Mutating a nanobody against a carboxypeptidase regulatory-like domain

The target was a carboxypeptidase regulatory-like domain-containing protein from Pseudomonadota.

Target sequence: MSHACRLLPRGFFAALALAASAHASAVGPDAAAPEVRFQHEIAYVSGGVGSDERDAMRAMARRFNVRLNVVSASTGEALSDVDVSVADDRGKLRLRVRTEGPLLYMRLPRGHYQITVAYRGAMQTVNVSAGAQPVDAVVRLRTEPGPDEWLLCQRGCPRAGARPTAR

Starting nanobody, numbered sequentially along the chain: EVQLLESGGGEVQPGGSLRLSCAASGFIFSDRTMHWYRQAPGKQREWVSTITSDGITFYASSVKGRFTISRDNAKNTLYLQMSSLRAEDTAVYYCAKMSDSDDIDLQTYYWGQGTLVTVKP

All structures and binding effects described here were predicted by computation, not measured.

The first trial changed the nanobody from T to S at position 33, F to R at 58, S to I at 99 and D to S at 105. It ranked far lower than the starting design and gave no reliable complex. The binder's F58, in CDR2, had rested against target V36, F38, A43, R63 and F64, a largely nonpolar patch that arginine would probably suit poorly. Binder D105 had also paired with target R96, so several losses may have contributed.

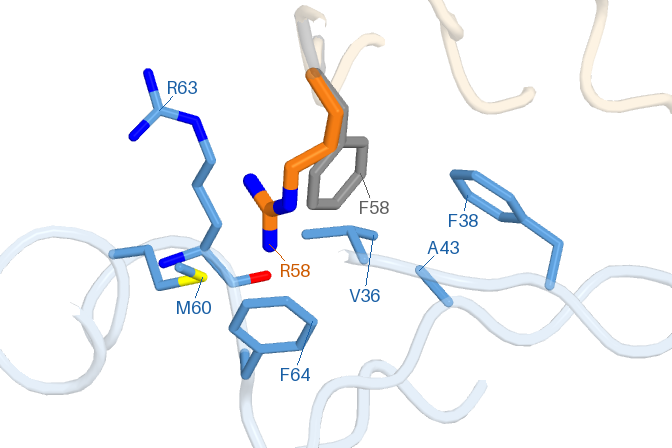
F to R at position 58, overlaid on the starting pose near target V36, F38 and F64, with the old side chain gray, the new one orange and target residues blue. Here and below, any dashes link polar atoms that lie close in one sampled model; some don't hold up in repeat predictions, and the text doesn't count them.

The second trial combined T to K at position 50, D to Y at 54, F to Y at 58 and D to I at 103. These mutations were predicted to weaken binding greatly, and no dependable pose emerged. In CDR2, T50 had touched target F38 and D54 had formed a salt bridge with target R107. Adding a positive charge and removing a negative one plausibly clashed with this aromatic and basic surface.

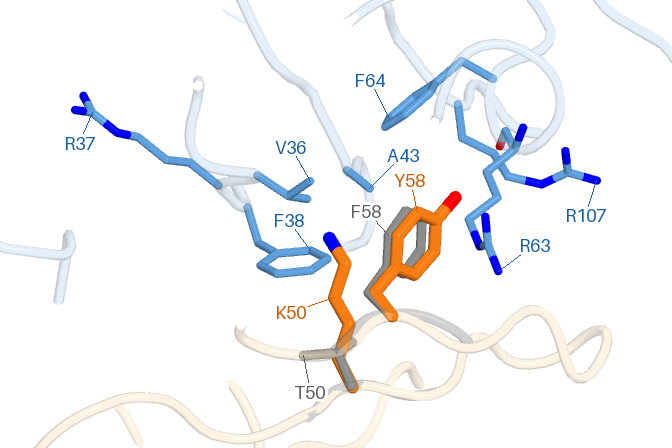
F to Y at position 58 and T to K at 50, overlaid on the starting pose near target F38, R63 and R107.

In the third trial, the mutations were R to Q at position 32, T to W at 50, D to W at 102 and D to N at 103. The set was predicted to be highly damaging, and the binder's placement was uncertain. It removed the charges that had linked binder R32 to target E41 and binder D102 to target K92, while tryptophan at 50 may have crowded target F38.

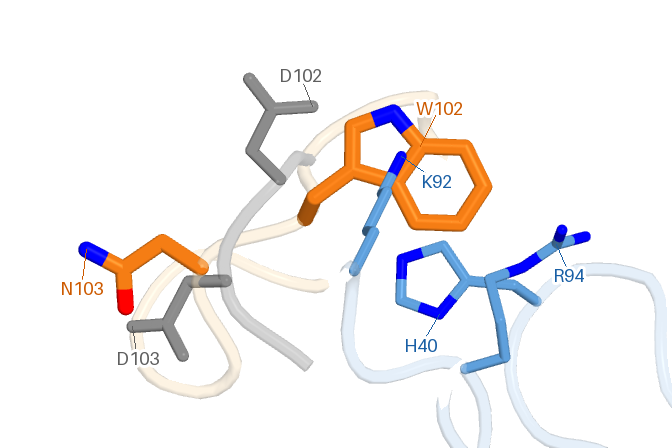
D to W at position 102 and D to N at 103, overlaid on the starting pose near target H40, K92 and R94.

The fourth trial paired D to Y at position 31 with I to L at 104, and ranked lower. Binder D31 had only grazed target E41, whereas I104 in CDR3 had nestled against target H40, L93, R94 and L95. Leucine's different branching may have fitted less well, but without a trustworthy pose the cause remained open.

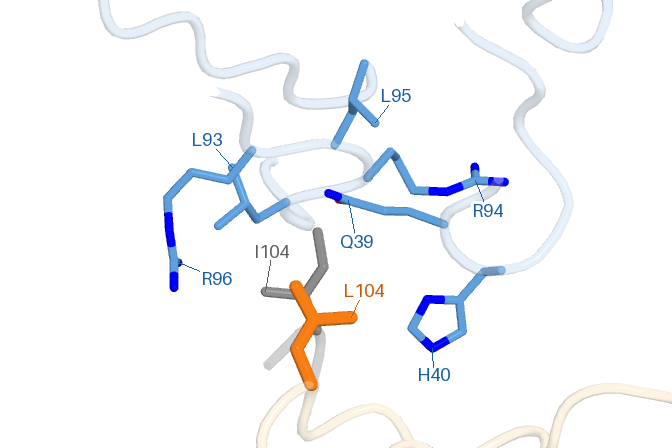
I to L at position 104, overlaid on the starting pose near target H40, L93, R94 and L95.

The fifth trial introduced F to P at position 58, M to Y at 98, S to L at 101 and I to M at 104. The modelled interaction became much weaker, with no well-defined complex. Proline removed the broad aromatic surface at 58, and the other mutations reshaped the part of CDR3 that had met target Q39 and H40. Either disturbance could have been responsible.

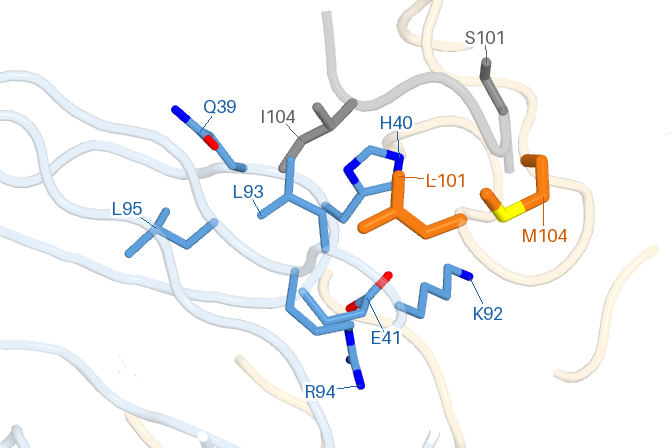
I to M at position 104 and S to L at 101, overlaid on the starting pose near target H40, L93 and L95.

With M to V at position 98 and Q to L at 107, the sixth trial ranked lower. The binder moved, and its residue 98 exchanged contact with target Q39 for H40. Binder L107 still lay against both, but could not make glutamine's hydrogen bond to the target H40 backbone, a likely cost.

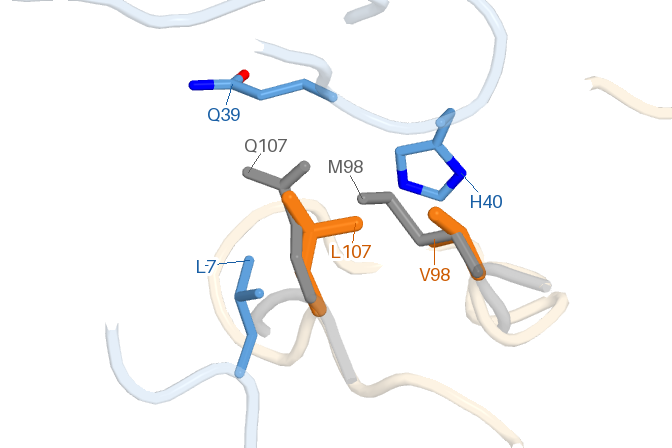
Q to L at position 107 and M to V at 98 near target Q39 and H40, with the old binder overlaid on the new pose.

The seventh trial brought together R to V at position 32, H to Y at 35, T to W at 50 and I to Q at 56. It ranked far lower, and the binder could not be placed reliably. Binder H35 and T50 had both bordered target F38, so enlarging them probably left that ring too little room. The mutations also altered residues that had met target E41, R63 and R107.

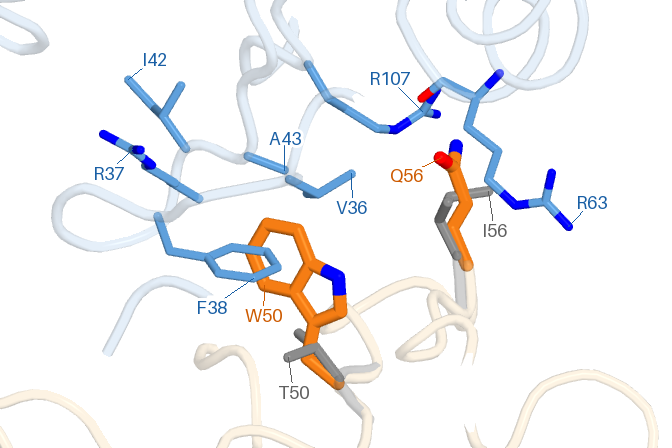
T to W at position 50 and I to Q at 56, overlaid on the starting pose near target F38, R63 and R107.

The eighth trial, T to R at position 33 with I to E at 56, was predicted to weaken binding severely. The new charges looked complementary, since binder T33 had hydrogen-bonded to target E41 and binder I56 had lain against target R63 and R107. Yet no convincing complex formed, perhaps because these sites needed close packing more than additional charge.

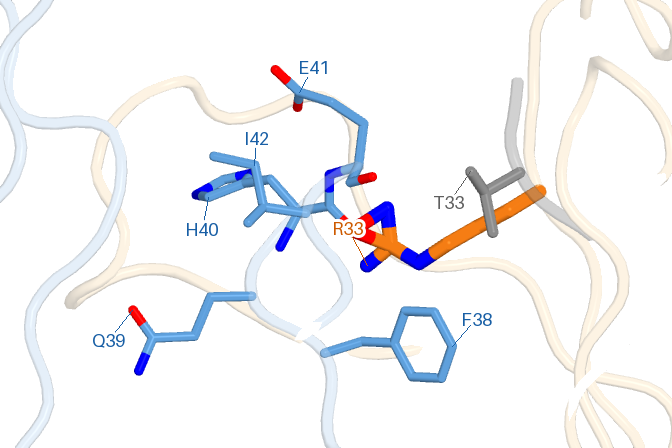
T to R at position 33 near target F38, H40 and E41.

The ninth trial made I to V at position 56 and F to Y at 58. The pair was predicted to be tolerated, ranking about level with the starting design, which remained the current lead. Both residues kept their target neighbours in a shifted pose, and the tyrosine added a hydrogen bond to the backbone of target R63 without a net benefit for the pair.

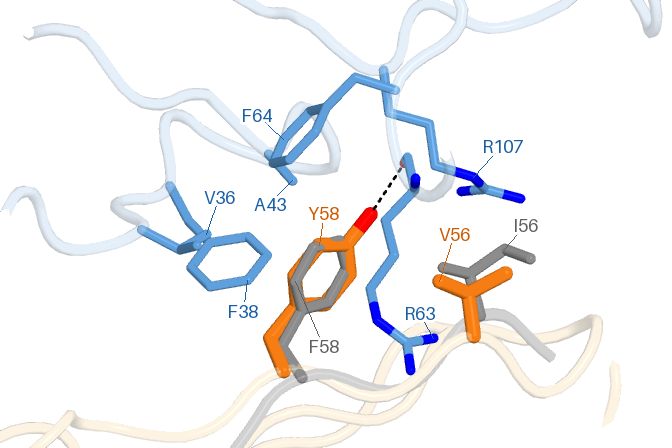
F to Y at position 58 and I to V at 56 near target F38, R63, F64 and R107.

The tenth trial changed T to L at position 33. It ranked far higher and became the current lead. This CDR1 residue kept its backbone hydrogen bond to target E41 but traded its side-chain hydrogen bond for packing against the same residue. The pose adjusted, and binder I104 lost contact with target H40. Glutamate has a nonpolar stem beneath its charged tip, and covering that stem may have been worth more than the polar contact.

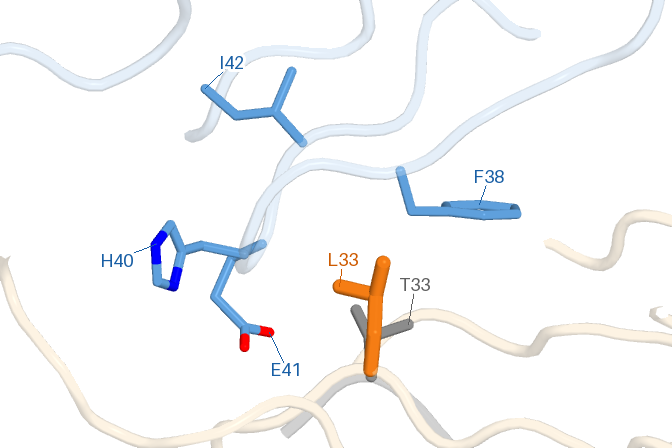
T to L at position 33 near target F38, E41 and I42.

The eleventh trial added T to E at position 52, F to W at 58, M to I at 98 and L to V at 106. The modelled interaction grew stronger, and all four entered the current lead. Where threonine had scarcely reached target R107, E52 formed a salt bridge, while W58 laid a larger ring over the patch that phenylalanine had covered. Both were plausible contributors, though neither was tested alone. Binder I98 kept contact with target H40 but not Q39, and V106 remained peripheral. As the pose changed, binder I104 regained target H40 and added a backbone hydrogen bond to it, while binder D102 lost target K92.

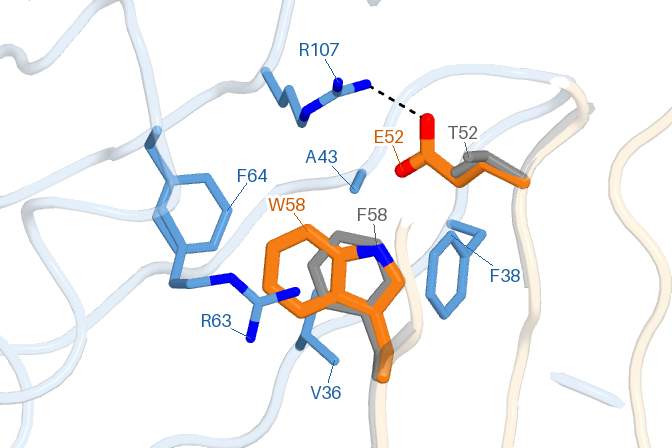
F to W at position 58 and T to E at 52 near target F38, R63 and R107, with the old binder overlaid on the new pose.

In the twelfth trial, L to V at position 33 and Q to M at 107 were predicted to be very damaging. In the current lead, L33 reached target F38 as well as E41, but the shorter valine reached only E41. Methionine gave up the hydrogen bonds from binder Q107 to the backbone of target F38 and H40, and binder residues 98 and 107 both stopped packing against H40. Either mutation could have caused the decline.

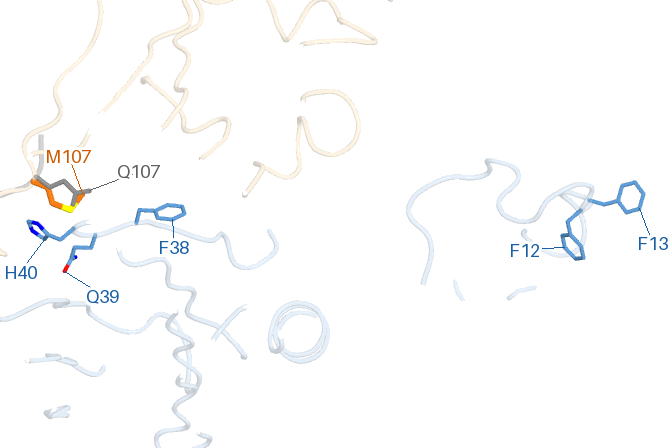
Q to M at position 107 near target F38, Q39 and H40.

The thirteenth trial combined L to V at position 33, T to I at 50, E to R at 52 and T to L at 57. It ranked far lower and yielded no credible pose. Arginine replaced the acidic partner of target R107 with a like charge, probably causing repulsion, while the mutations at 33 and 50 altered residues around target F38.

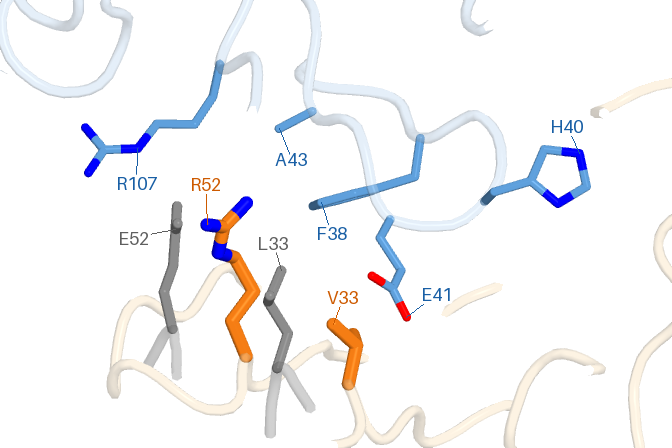
E to R at position 52 and L to V at 33 near target F38, E41 and R107.

The fourteenth trial made R to Y at position 32, L to H at 33, I to L at 104 and Y to N at 109. Predicted binding weakened sharply. CDR1 lost its salt bridge and backbone hydrogen bond to target E41, and residue 33 no longer touched target F38. In the altered pose, binder L104 kept its packing but lost the backbone hydrogen bond to target H40, and binder Q107 lost its bond to target F38. Position 109 had no lasting contact before or after, so the damage more likely arose elsewhere.

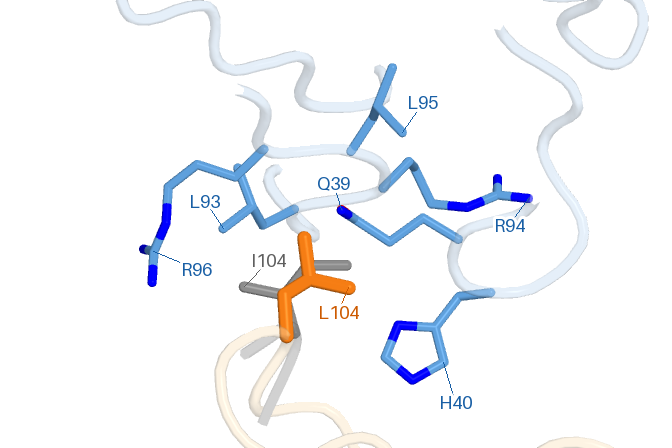
I to L at position 104 near target H40, L93, L95 and R96.

The fifteenth trial, E to D at position 52 with S to E at 99, was predicted to be advantageous, and both mutations joined the current lead. The shorter aspartate preserved the salt bridge to target R107, while binder E99 only brushed target H40. Binder I56 gained packing and T57 a hydrogen bond with target R63, and binder W58 reached target R107. The shorter acid may have drawn CDR2 closer, outweighing the packing lost by binder W47 with target E35 and by binder I104 with target H40.

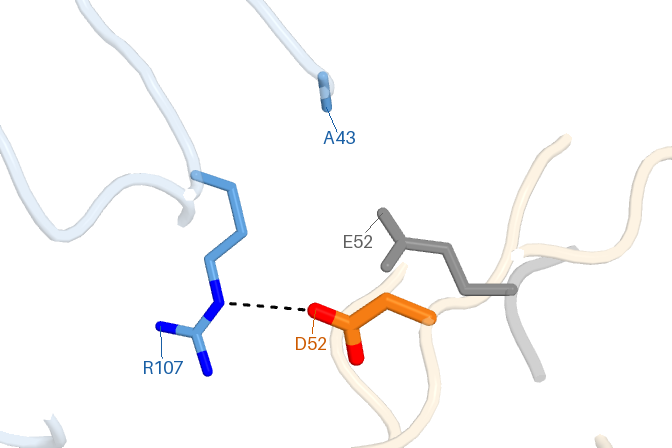
E to D at position 52 near target A43 and R107.

The sixteenth trial introduced R to A at position 32, D to Y at 52, D to W at 54 and I to Y at 56. It ranked lower. Both tyrosines found packing and hydrogen bonds, but the salt bridges from binder D52 and D54 to target R107 vanished, and binder L33 lost its hold on target F38 and E41. The new aromatic contacts apparently did not repay those losses.

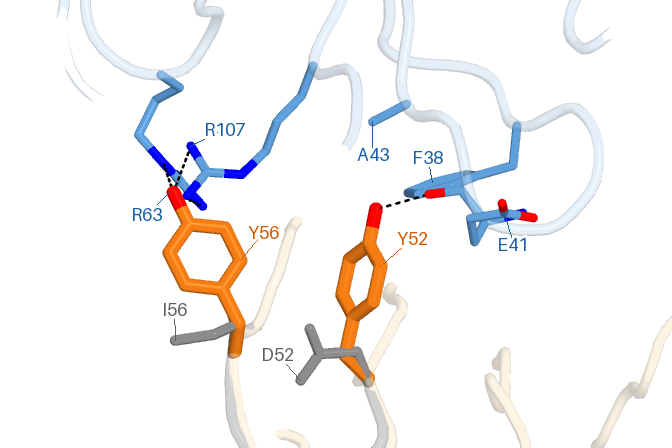
I to Y at position 56 and D to Y at 52 near target F38, E41, R63 and R107, with the old binder overlaid on the new pose.

With T to N at position 50 and D to I at 52, the seventeenth trial gave a much weaker modelled interaction. Isoleucine could not form the salt bridge to target R107. Asparagine still touched target F38, but the binder shifted, its H35 and W47 left that ring, and its T57 lost a hydrogen bond to target R63.

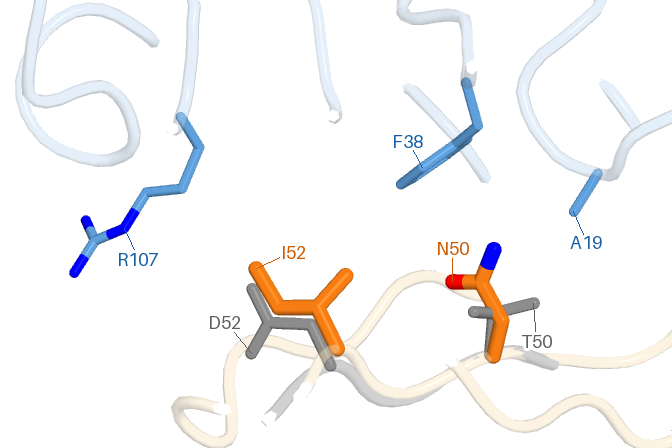
D to I at position 52 and T to N at 50 near target F38 and R107, with the old binder overlaid on the new pose.

The eighteenth trial changed T to I at position 50 and ranked far lower. Isoleucine maintained contact with target F38, but binder H35 and W47 again lost theirs, and binder I56 parted from target R63. A restored salt bridge between binder R32 and target E41 did not compensate. Even modest extra bulk at 50 seemed enough to push the neighbouring residues away from the ring.

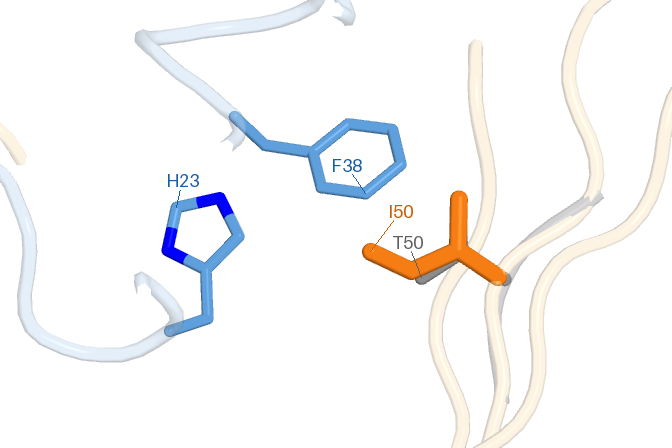
T to I at position 50 near target H23 and F38, with the old binder overlaid on the new pose.

The best design overall came from the fifteenth trial and ranked far higher than the start, with a confidently predicted interface. It carried T to L at position 33, T to D at 52, F to W at 58, M to I at 98, S to E at 99 and L to V at 106.

Final sequence: EVQLLESGGGEVQPGGSLRLSCAASGFIFSDRLMHWYRQAPGKQREWVSTIDSDGITWYASSVKGRFTISRDNAKNTLYLQMSSLRAEDTAVYYCAKIEDSDDIDVQTYYWGQGTLVTVKP

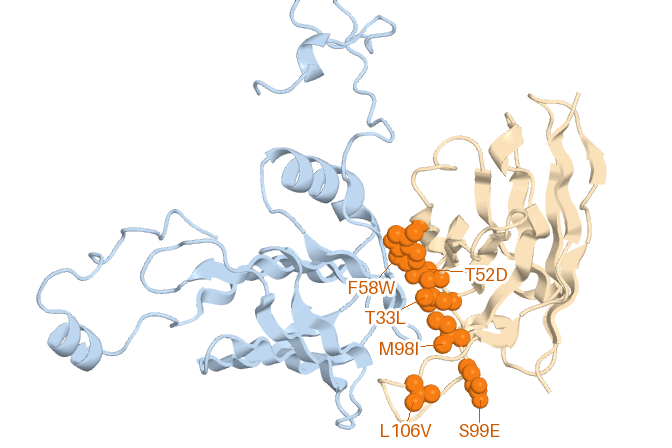
The final complex, with the target pale blue, the binder pale orange and side chains that differ from the start shown as orange spheres.

The predictions favored a binder that surrounded target F38 with L33, H35, W47, a small threonine at 50 and an aromatic ring at 58. Leucine at 33, which also covered target E41, was the only gain traced to a single mutation. Beside target R63 and R107, the preferred CDR2 had acids at 52 and 54 and an aliphatic residue at 56. In CDR3, the best designs kept isoleucine at 104 against target residues 93 to 96, an acid at 105 opposite target R96, and glutamine at 107 to hydrogen-bond to the target backbone.

The predictions argued most directly against enlarging position 50. On the less certain evidence of combined mutations, they also disfavored shorter or polar replacements for L33, nonaromatic residues at 58, loss of the acids facing target R107, and substitution of I104 or Q107. New contacts tended not to pay when they displaced the binder from target F38, H40 and E41.